Binder design against the molybdate transport system regulatory protein

The surface that the binder covers on this molybdate transport system regulatory protein includes the exposed edge of a β-strand, a neighbouring helix with hydrophobic and acidic side chains, and a positively charged patch. The binder is a 69-residue miniprotein.

Target sequence: MSSENRLHFSASRSKQISNATDVMTDAPQPPLKPILRISFSGQDRLGRGKMELLEHIQETGSISAAGRAMDMSYRRAWLLISELNHMFREPVVESQRGGQKGGGAALTPFGEELLRRFRSMETTLRAAIADDLNWLEINRNPAEASSEKS

Starting binder sequence: DEEDEEEEGPDTLTVAPTVASNASPEEVRRAIAAAVETMRRILRAQGPSLSARYLMLDIRIVPPEEAAQ

The two are predicted to dock like this:
Amino acid sequence: MSSENRLHFSASRSKQISNATDVMTDAPQPPLKPILRISFSGQDRLGRGKMELLEHIQETGSISAAGRAMDMSYRRAWLLISELNHMFREPVVESQRGGQKGGGAALTPFGEELLRRFRSMETTLRAAIADDLNWLEINRNPAEASSEKS
Amino acid sequence: DEEDEEEEGPDTLTVAPTVASNASPEEVRRAIAAAVETMRRILRAQGPSLSARYLMLDIRIVPPEEAAQ
């Protein structure tokens, strides 16, 4: 019996916003996205892109595969890894032995801890402002995106 | 020329606290908390007219002599 509460349709659409409903019309991503960066003196920076690269390396075991997952050239991915490996007292990424992994690489124990800590800090930041972000989303002017006439 | 992982375009709002490179974990946590409160103030002050798509917290680690200023 499907007349249980007819609530099936309201629950799924209420907050979903169908996330990608019309974003295909080149609309920007609607939610304000918090991003963490740590900038050391000397132009060393640790941020979202380097962390994503580490995640892809951890998942694929391959620098070139990780670069492709990010639409990033192999040379660029290698440069970011080199920056990471010189930024701290311990290497973050190491080459894998074991033969035929094709550019095989893995996070070191230090690199795994770095990634874990960075993601934990990101979660803390997002949680700290979550209510404010939600308030902004609820109060956005739906006509603002195209109200040049004003 | 082509930005990589940490550069955001003009649609990024940045709050950039500065922390000494020898700061204790407690000092770092306090600086981050203060920066989050600054973010909240900015979000509330700009409200619905905020056009940024990204809100960056950029924690800048500097030599201790610079942070003392």

At the start, the binder's third strand pairs through backbone hydrogen bonds with the target's Lys33 to Ser41. Its first helix rests against target Leu125, Asp132, Leu136 and Asn139, and its acidic N-terminal tail reaches target Gly47, Gly49 and Lys50.

All structures and binding effects described here come from a predictive model, not from experiments. Mutations are always in the binder, and each variant is made from and compared with the parent sequence, the best design up to that point.

1. Glu5Pro + Arg53Met leaves computed binding about level. Pro5 keeps the contact with target Gly49 and adds Leu80. Met53 meets target Pro30 and retains the backbone hydrogen bond to Lys33, a bond that needs no particular side chain. The binder moves, and its Glu6 gains hydrogen bonds to the backbone of target Arg48 and Lys50. These additions bring no clear benefit, so the parent sequence stays.

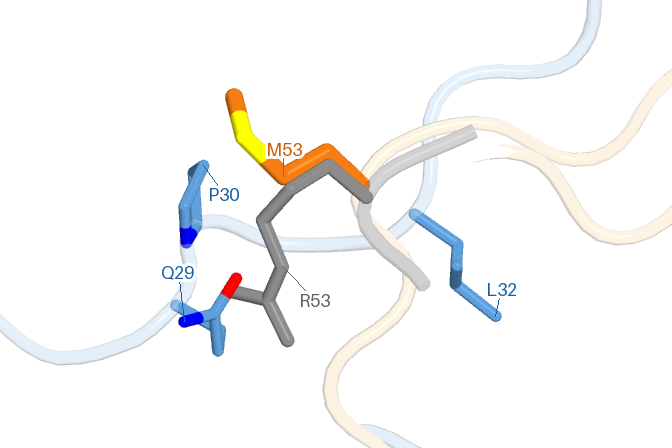
Arg53Met near target Gln29, Pro30 and Leu32, with the old binder overlaid on the new pose; in close-ups, old side chains are gray, new ones orange and target residues blue. Dashes in these pictures mark polar contacts in a single prediction; only those that persist from model to model count as bonds in the text.

2. With Pro48Leu + Ser49Tyr, computed binding goes up. At the end of the binder's helix, Pro48 rested on target Asn139, whereas Leu48 also reaches Trp135 and Leu136. Neither serine nor tyrosine at 49 holds a lasting contact, and binder Leu50 leaves target Leu32. Leucine covering hydrophobic surface is the likelier source of the gain, although the mutations are not separated. Both enter the parent sequence.

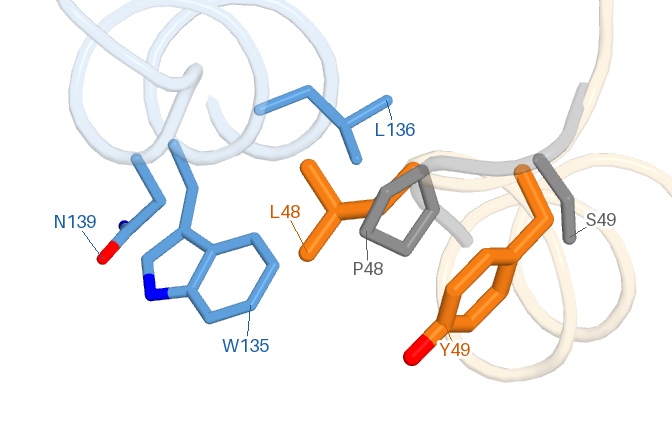
Pro48Leu + Ser49Tyr by target Trp135, Leu136 and Asn139, with the old binder overlaid.

3. Glu7Trp + Ser51His + Asp58Met is less likely to bind, by the model. In the tail, Trp7 trades a salt bridge with target Arg45 for contact with Ile35 and Arg48. On the strand, Met58 still lies against target Arg37 and Ser39 but loses aspartate's salt bridge and hydrogen bond to them. Loop position 51 stays marginal. The binder shifts, and the lost charge pairing may account for the decline.

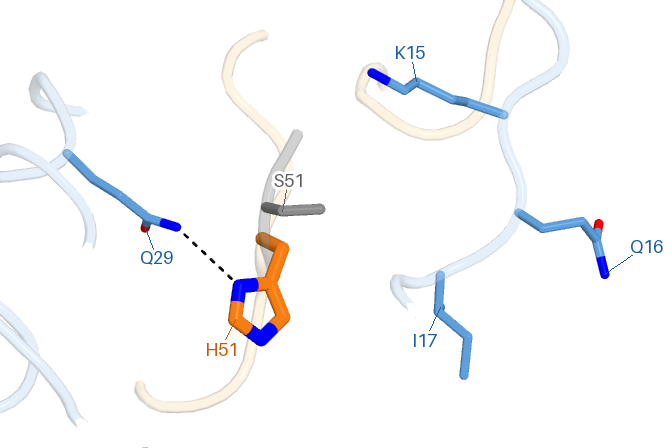
Ser51His near target Lys15, Gln16, Ile17 and Gln29.

4. Glu2Asp + Glu7Leu + Glu8Asp sends computed binding up. Where Glu2 only grazed target Arg76, Asp2 hydrogen-bonds to it through the backbone and forms a salt bridge with Arg45. Leu7 gives up its own Arg45 bridge to lie against target Ile35 and Arg48. Asp8 keeps the bridge to target Arg37 and adds Arg45. In the altered pose, binder Glu3 pairs with target Lys50 and touches Gly49 and Leu80. The tail seems to have shared out its roles, with acids meeting positive charges and leucine covering nonpolar surface. All three mutations are carried forward.

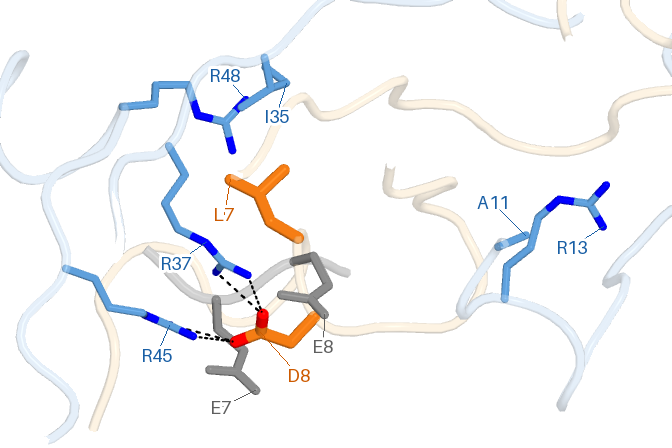
Glu7Leu and Glu8Asp with target Ile35, Arg37, Arg45 and Arg48.

5. Computed binding goes down with Glu3Asp + Leu48Pro. Asp3, one methylene shorter than glutamate, loses target Lys50 and Leu80 and only brushes Gly49. Pro48 loses target Trp135 and Arg140 and hardly reaches Leu136 and Asn139. As the binder shifts, its Arg40 gains a backbone partner in target Ala128, but its Asp2 and Asp4 lose hydrogen bonds to target Arg76 and Arg48. Either mutation could be responsible.

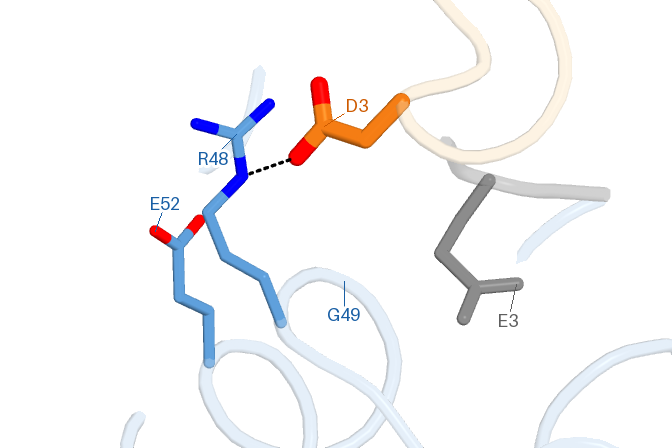
Glu3Asp near target Arg48, Gly49 and Glu52, with the old binder overlaid.

6. Asp1Ser + Ala16Val + Ser51Thr makes no appreciable difference to computed binding. The first residue exchanges a glancing contact with target Arg76 for equally faint ones with Leu80 and Glu83. Position 16 stays off the interface, and Thr51 skims the target much as serine did. These peripheral sites appear to tolerate modest changes, and the parent sequence is retained.

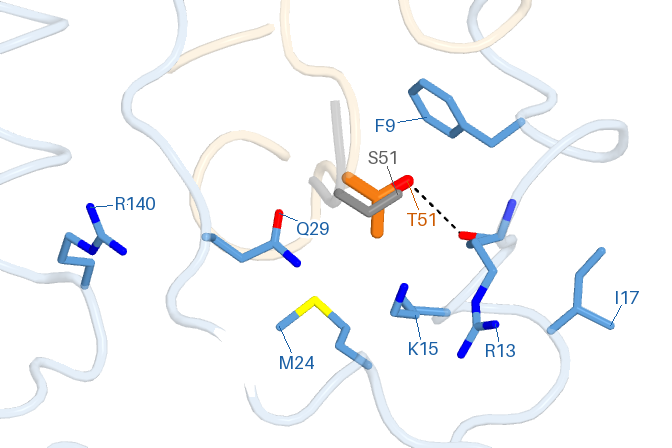
Ser51Thr near target Lys15, Ile17 and Gln29.

7. By the model, Thr38Glu + Leu48Pro + Ser51Thr is less likely to bind. Positions 38 and 51 lose only faint contacts, while Pro48 gives up leucine's whole patch of target Trp135, Leu136, Asn139 and Arg140. The tail also loses hydrogen bonds to target Arg48 and Arg76. Thr51 was tolerated in variant 6 and Pro48 accompanied the decline in variant 5, so proline is the main suspect, though Glu38 may contribute.

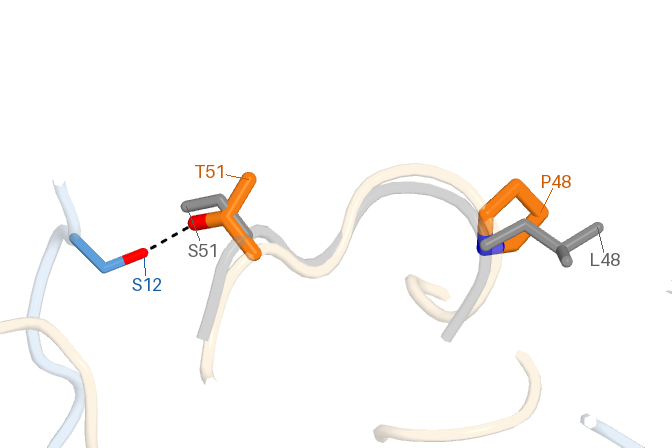
Leu48Pro and Ser51Thr, with target Ser12 and the old binder overlaid.

8. Under Leu13Glu + Ile61Arg, computed binding goes down. Ile61, on the pairing strand, lay against target Ile38 and Phe40. Arg61 keeps the backbone bonds and Phe40 but loses Ile38, and a charged group is probably a poor match for these hydrophobic neighbours. Glu13, on the binder's first strand, loses a slight contact with target Arg13. The binder also moves and its tail loosens.

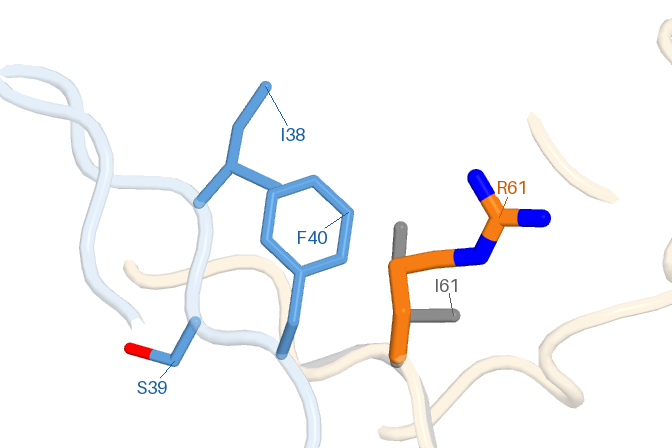
Ile61Arg beside target Ile38, Ser39 and Phe40.

9. The variant Ile42Lys + Ala52Leu + Ile61Val is far less likely to bind, by the model. The smaller Val61 keeps target Phe40 but loses Ile38 and the backbone bond to Ser41. In the shifted pose, binder Asp4 leaves target Arg48 for Arg37. Position 52 still just brushes target Leu32. Position 42 has no stable target contact in either form, so lysine might instead disturb the binder's own fold, which these contacts cannot establish.

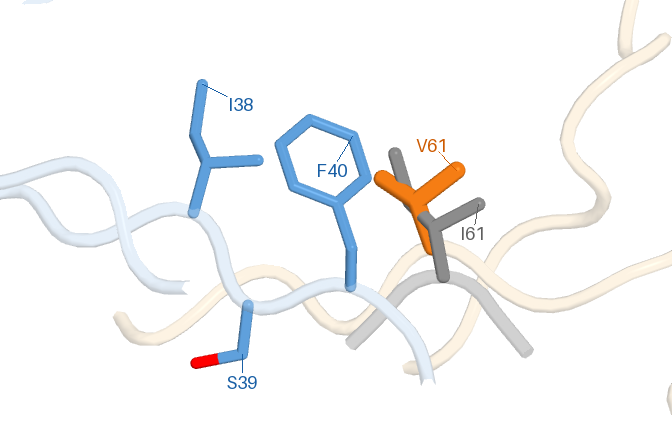
Ile61Val beside target Ile38, Ser39 and Phe40.

10. Arg60Thr + Gln69Ala brings computed binding down. Strand position 60 only grazes target Ser39 before and after, and the terminal residue loses a faint contact with target His8. These local changes do not explain the result. Farther away, the binder resettles, with its Leu43 leaving target Ile129 and Asp132 and its Asp2 losing the hydrogen bond to target Arg76.

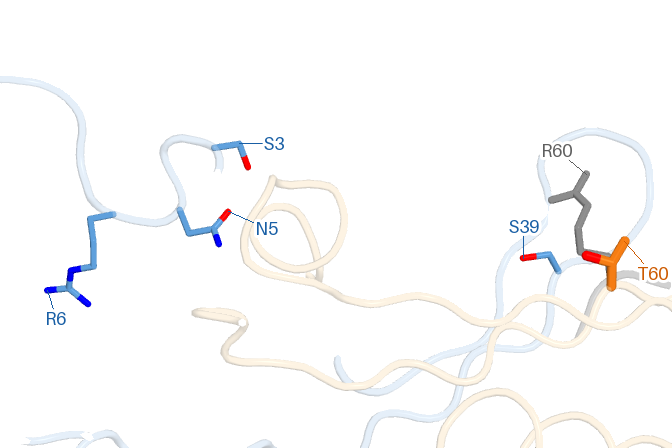
Arg60Thr with target Ser3, Asn5, Arg6 and Ser39.

11. For Val15Tyr + Ile59Asn, computed binding goes down steeply, and the model cannot place the binder reliably. In the parent sequence, Val15 touches target Phe9, while Ile59 lies against target Leu36 and bonds to the backbone of Arg37 and Ser39. A polar asparagine may disrupt this hydrophobic stretch of the strand pairing, or tyrosine may be too bulky; the new contacts are too uncertain to say.

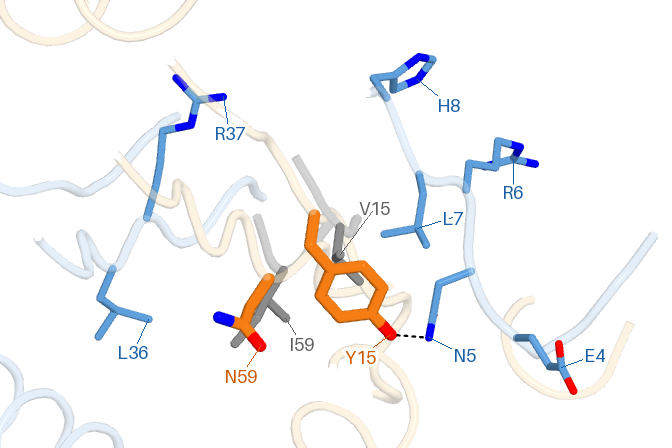
Ile59Asn and Val15Tyr with target residues including His8, Leu36 and Arg37.

12. Leu43Phe + Gln69Glu leaves the binder much less likely to bind, by the model. Leu43 fitted among Ile129, Asp132, Leu133 and Leu136 on the target helix. Of these, Phe43 keeps only Leu136, and it picks up Leu32. Binder Arg40 and Leu48 also lose contacts along that helix, while Glu69 loses only a glancing one. The rigid ring probably fits badly where leucine sat, so hydrophobicity alone seems insufficient here.

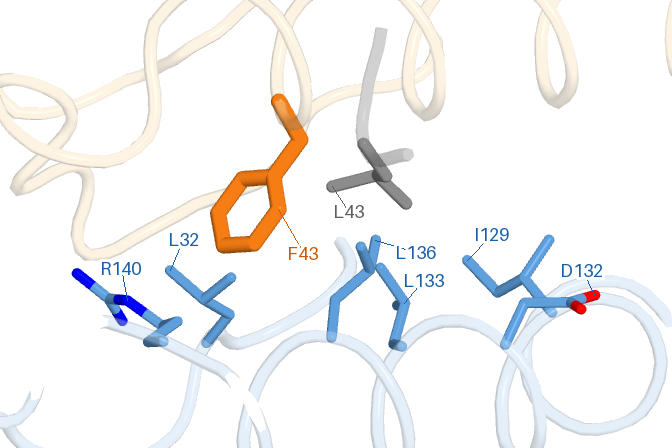
Leu43Phe among target Leu32, Ile129, Asp132, Leu133 and Leu136.

13. With Arg40Glu + Glu66Tyr, computed binding goes down. Arg40, on the binder's helix, formed a salt bridge with target Asp132 and leaned on Ile129. Glu40 instead sets one negative charge beside another, a plausible cause, since position 66 stays clear of the target. The binder moves, gaining contacts with target Leu7, Phe9 and Ser12, but its Leu43 and Leu48 lose target Ile129 and Trp135, respectively.

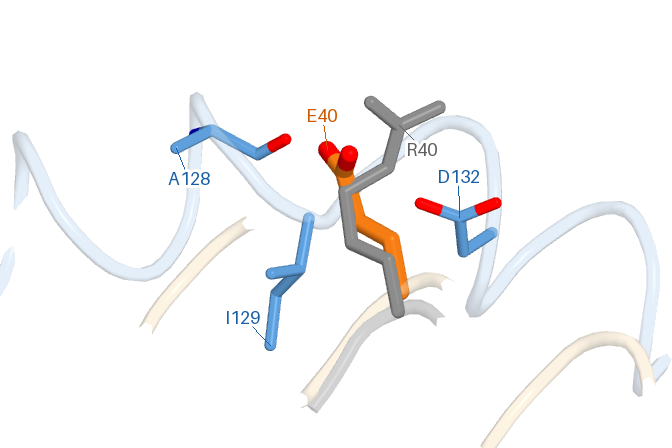
Arg40Glu facing target Ala128, Ile129 and Asp132.

14. Val15Ile + Arg40His + Ser51Trp drives computed binding down sharply. Ile15 loses target Phe9. His40, shorter than arginine and mostly uncharged, has a hydrogen bond to target Asp132 in place of the salt bridge and misses Ile129. Trp51 gains target Gln16, but the binder shifts and its tail loses ties to target Lys50, Arg76 and Leu80. The loss cannot be assigned to one mutation.

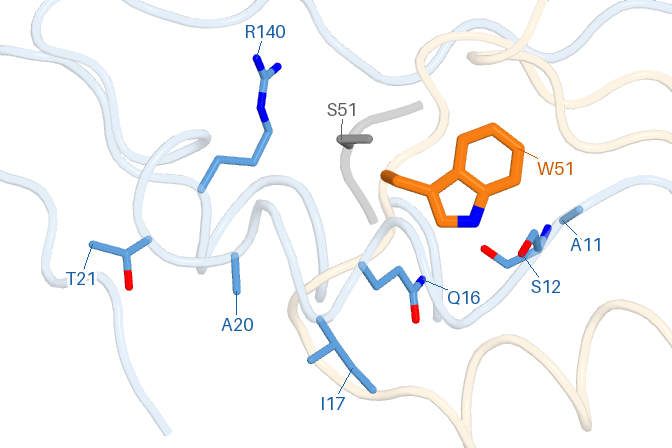
Ser51Trp near target Ser12, Gln16, Ile17 and Ala20.

15. By the model, Ala35Met + Asp58Ser + Pro63Asn is far less likely to bind. Ser58 hydrogen-bonds to target Arg37 but loses the salt bridge and the bond to Ser39, echoing variant 3. Met35 touches target Phe9 as alanine did, and position 63 remains marginal. Binder Glu3 replaces Asp2 as the partner of target Arg76, while binder Arg40 and Leu43 both leave target Ile129. Removing the charge at 58 probably contributes, but may not explain so large a drop.

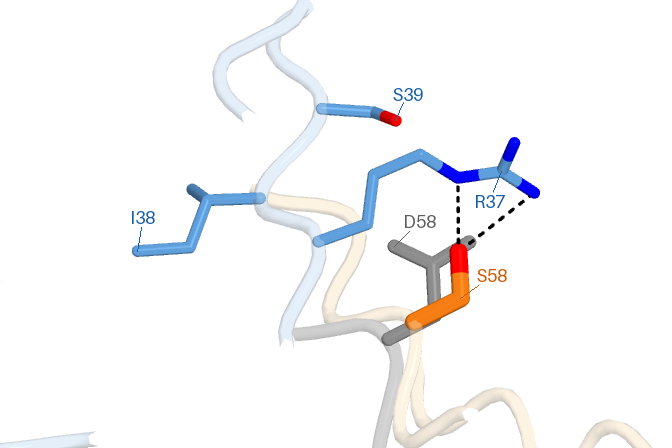
Asp58Ser next to target Arg37, Ile38 and Ser39.

16. Computed binding goes down a long way with Asp2Glu + Leu7Glu + Ser51Gly. Glu2 scarcely reaches target Arg45 and loses Arg76, while Glu7 abandons target Ile35 and Arg48. In the changed pose, binder Asp4 and Glu6 also lose their salt bridges with target Arg48. The tail is more acidic yet less engaged, suggesting that placement matters more than net charge. Gly51 makes little contact, though it may loosen its loop.

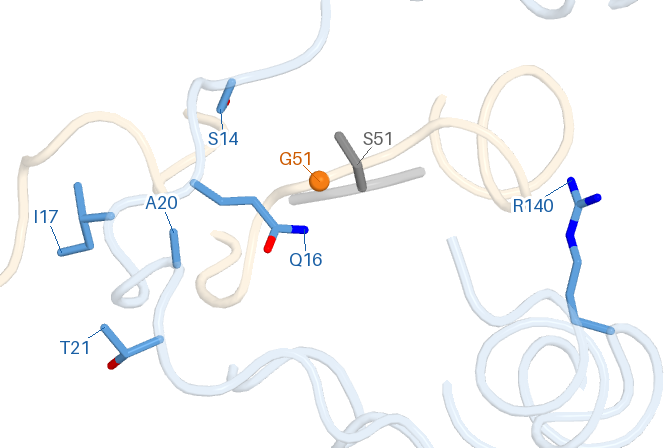
Ser51Gly near target Ser14, Gln16 and Ile17.

17. Asp2Glu + Glu3Asp + Tyr49Ala is less likely to bind, by the model. Swapping the acids preserves charge, yet Glu2 loses the bridge to target Arg45, and Asp3 loses target Gly49 and Lys50, keeping only Leu80. The binder shifts, and its Glu6 and Leu7 let go of target Arg48. Position 49 remains off the interface. Side-chain length in the tail appears to matter, although an indirect effect of Ala49 is possible.

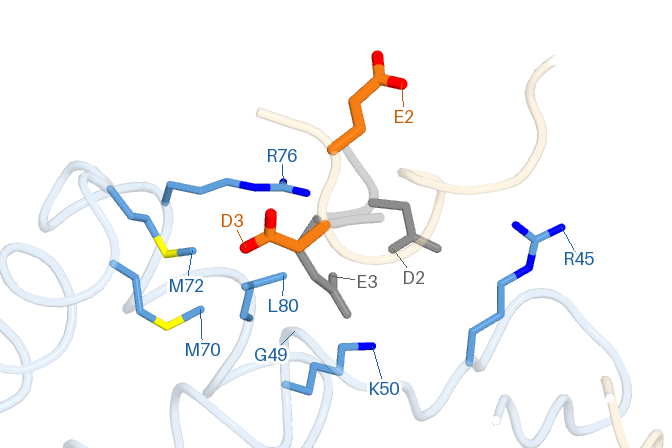
Asp2Glu and Glu3Asp with target Arg45, Gly49, Lys50, Arg76 and Leu80.

The best design is variant 4, carrying Glu2Asp + Glu7Leu + Glu8Asp + Pro48Leu + Ser49Tyr. By the model, it is far more likely to bind than the starting design, and its interface is predicted with confidence.

Final binder sequence: DDEDEELDGPDTLTVAPTVASNASPEEVRRAIAAAVETMRRILRAQGLYLSARYLMLDIRIVPPEEAAQ

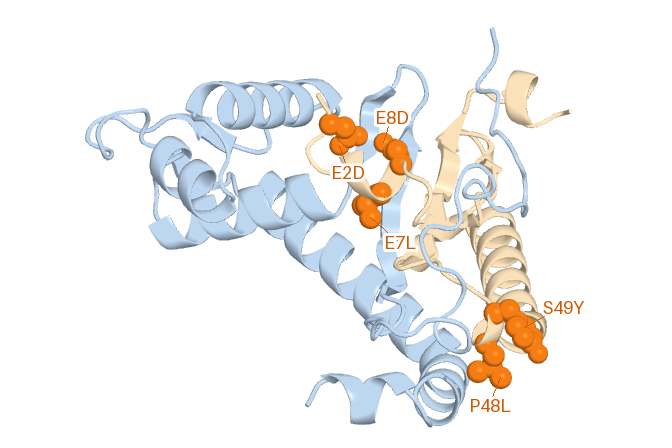
The final complex, with the target pale blue, the binder pale orange and side chains that differ from the start as orange spheres.

The predictions favor a binder that engages three regions of this target, with the caution that every variant combines mutations. Along the target's strand edge, they favor continuous backbone pairing, hydrophobic Leu57 and Ile59 against target Leu36, Ile61 against target Ile38 and Phe40, and Asp58 opposite target Arg37. Against the target helix, they favor leucine at 43 and 48, supported by Met39, with Arg40 and Arg44 facing target Asp132. At the basic patch, they favor Asp2, Glu3, Asp4, Glu6 and Asp8 to meet target Arg37, Arg45, Arg48 and Lys50, with Leu7 covering target Ile35. Binder Val15 and Ala35 add contact with target Phe9.

The changes to avoid, on the same predictions, are polar residues at 59 or 61, a smaller side chain at 61, loss of the charge at 40 or 58, phenylalanine at 43, proline at 48, glutamate at 7, and exchanging aspartate and glutamate at 2 and 3.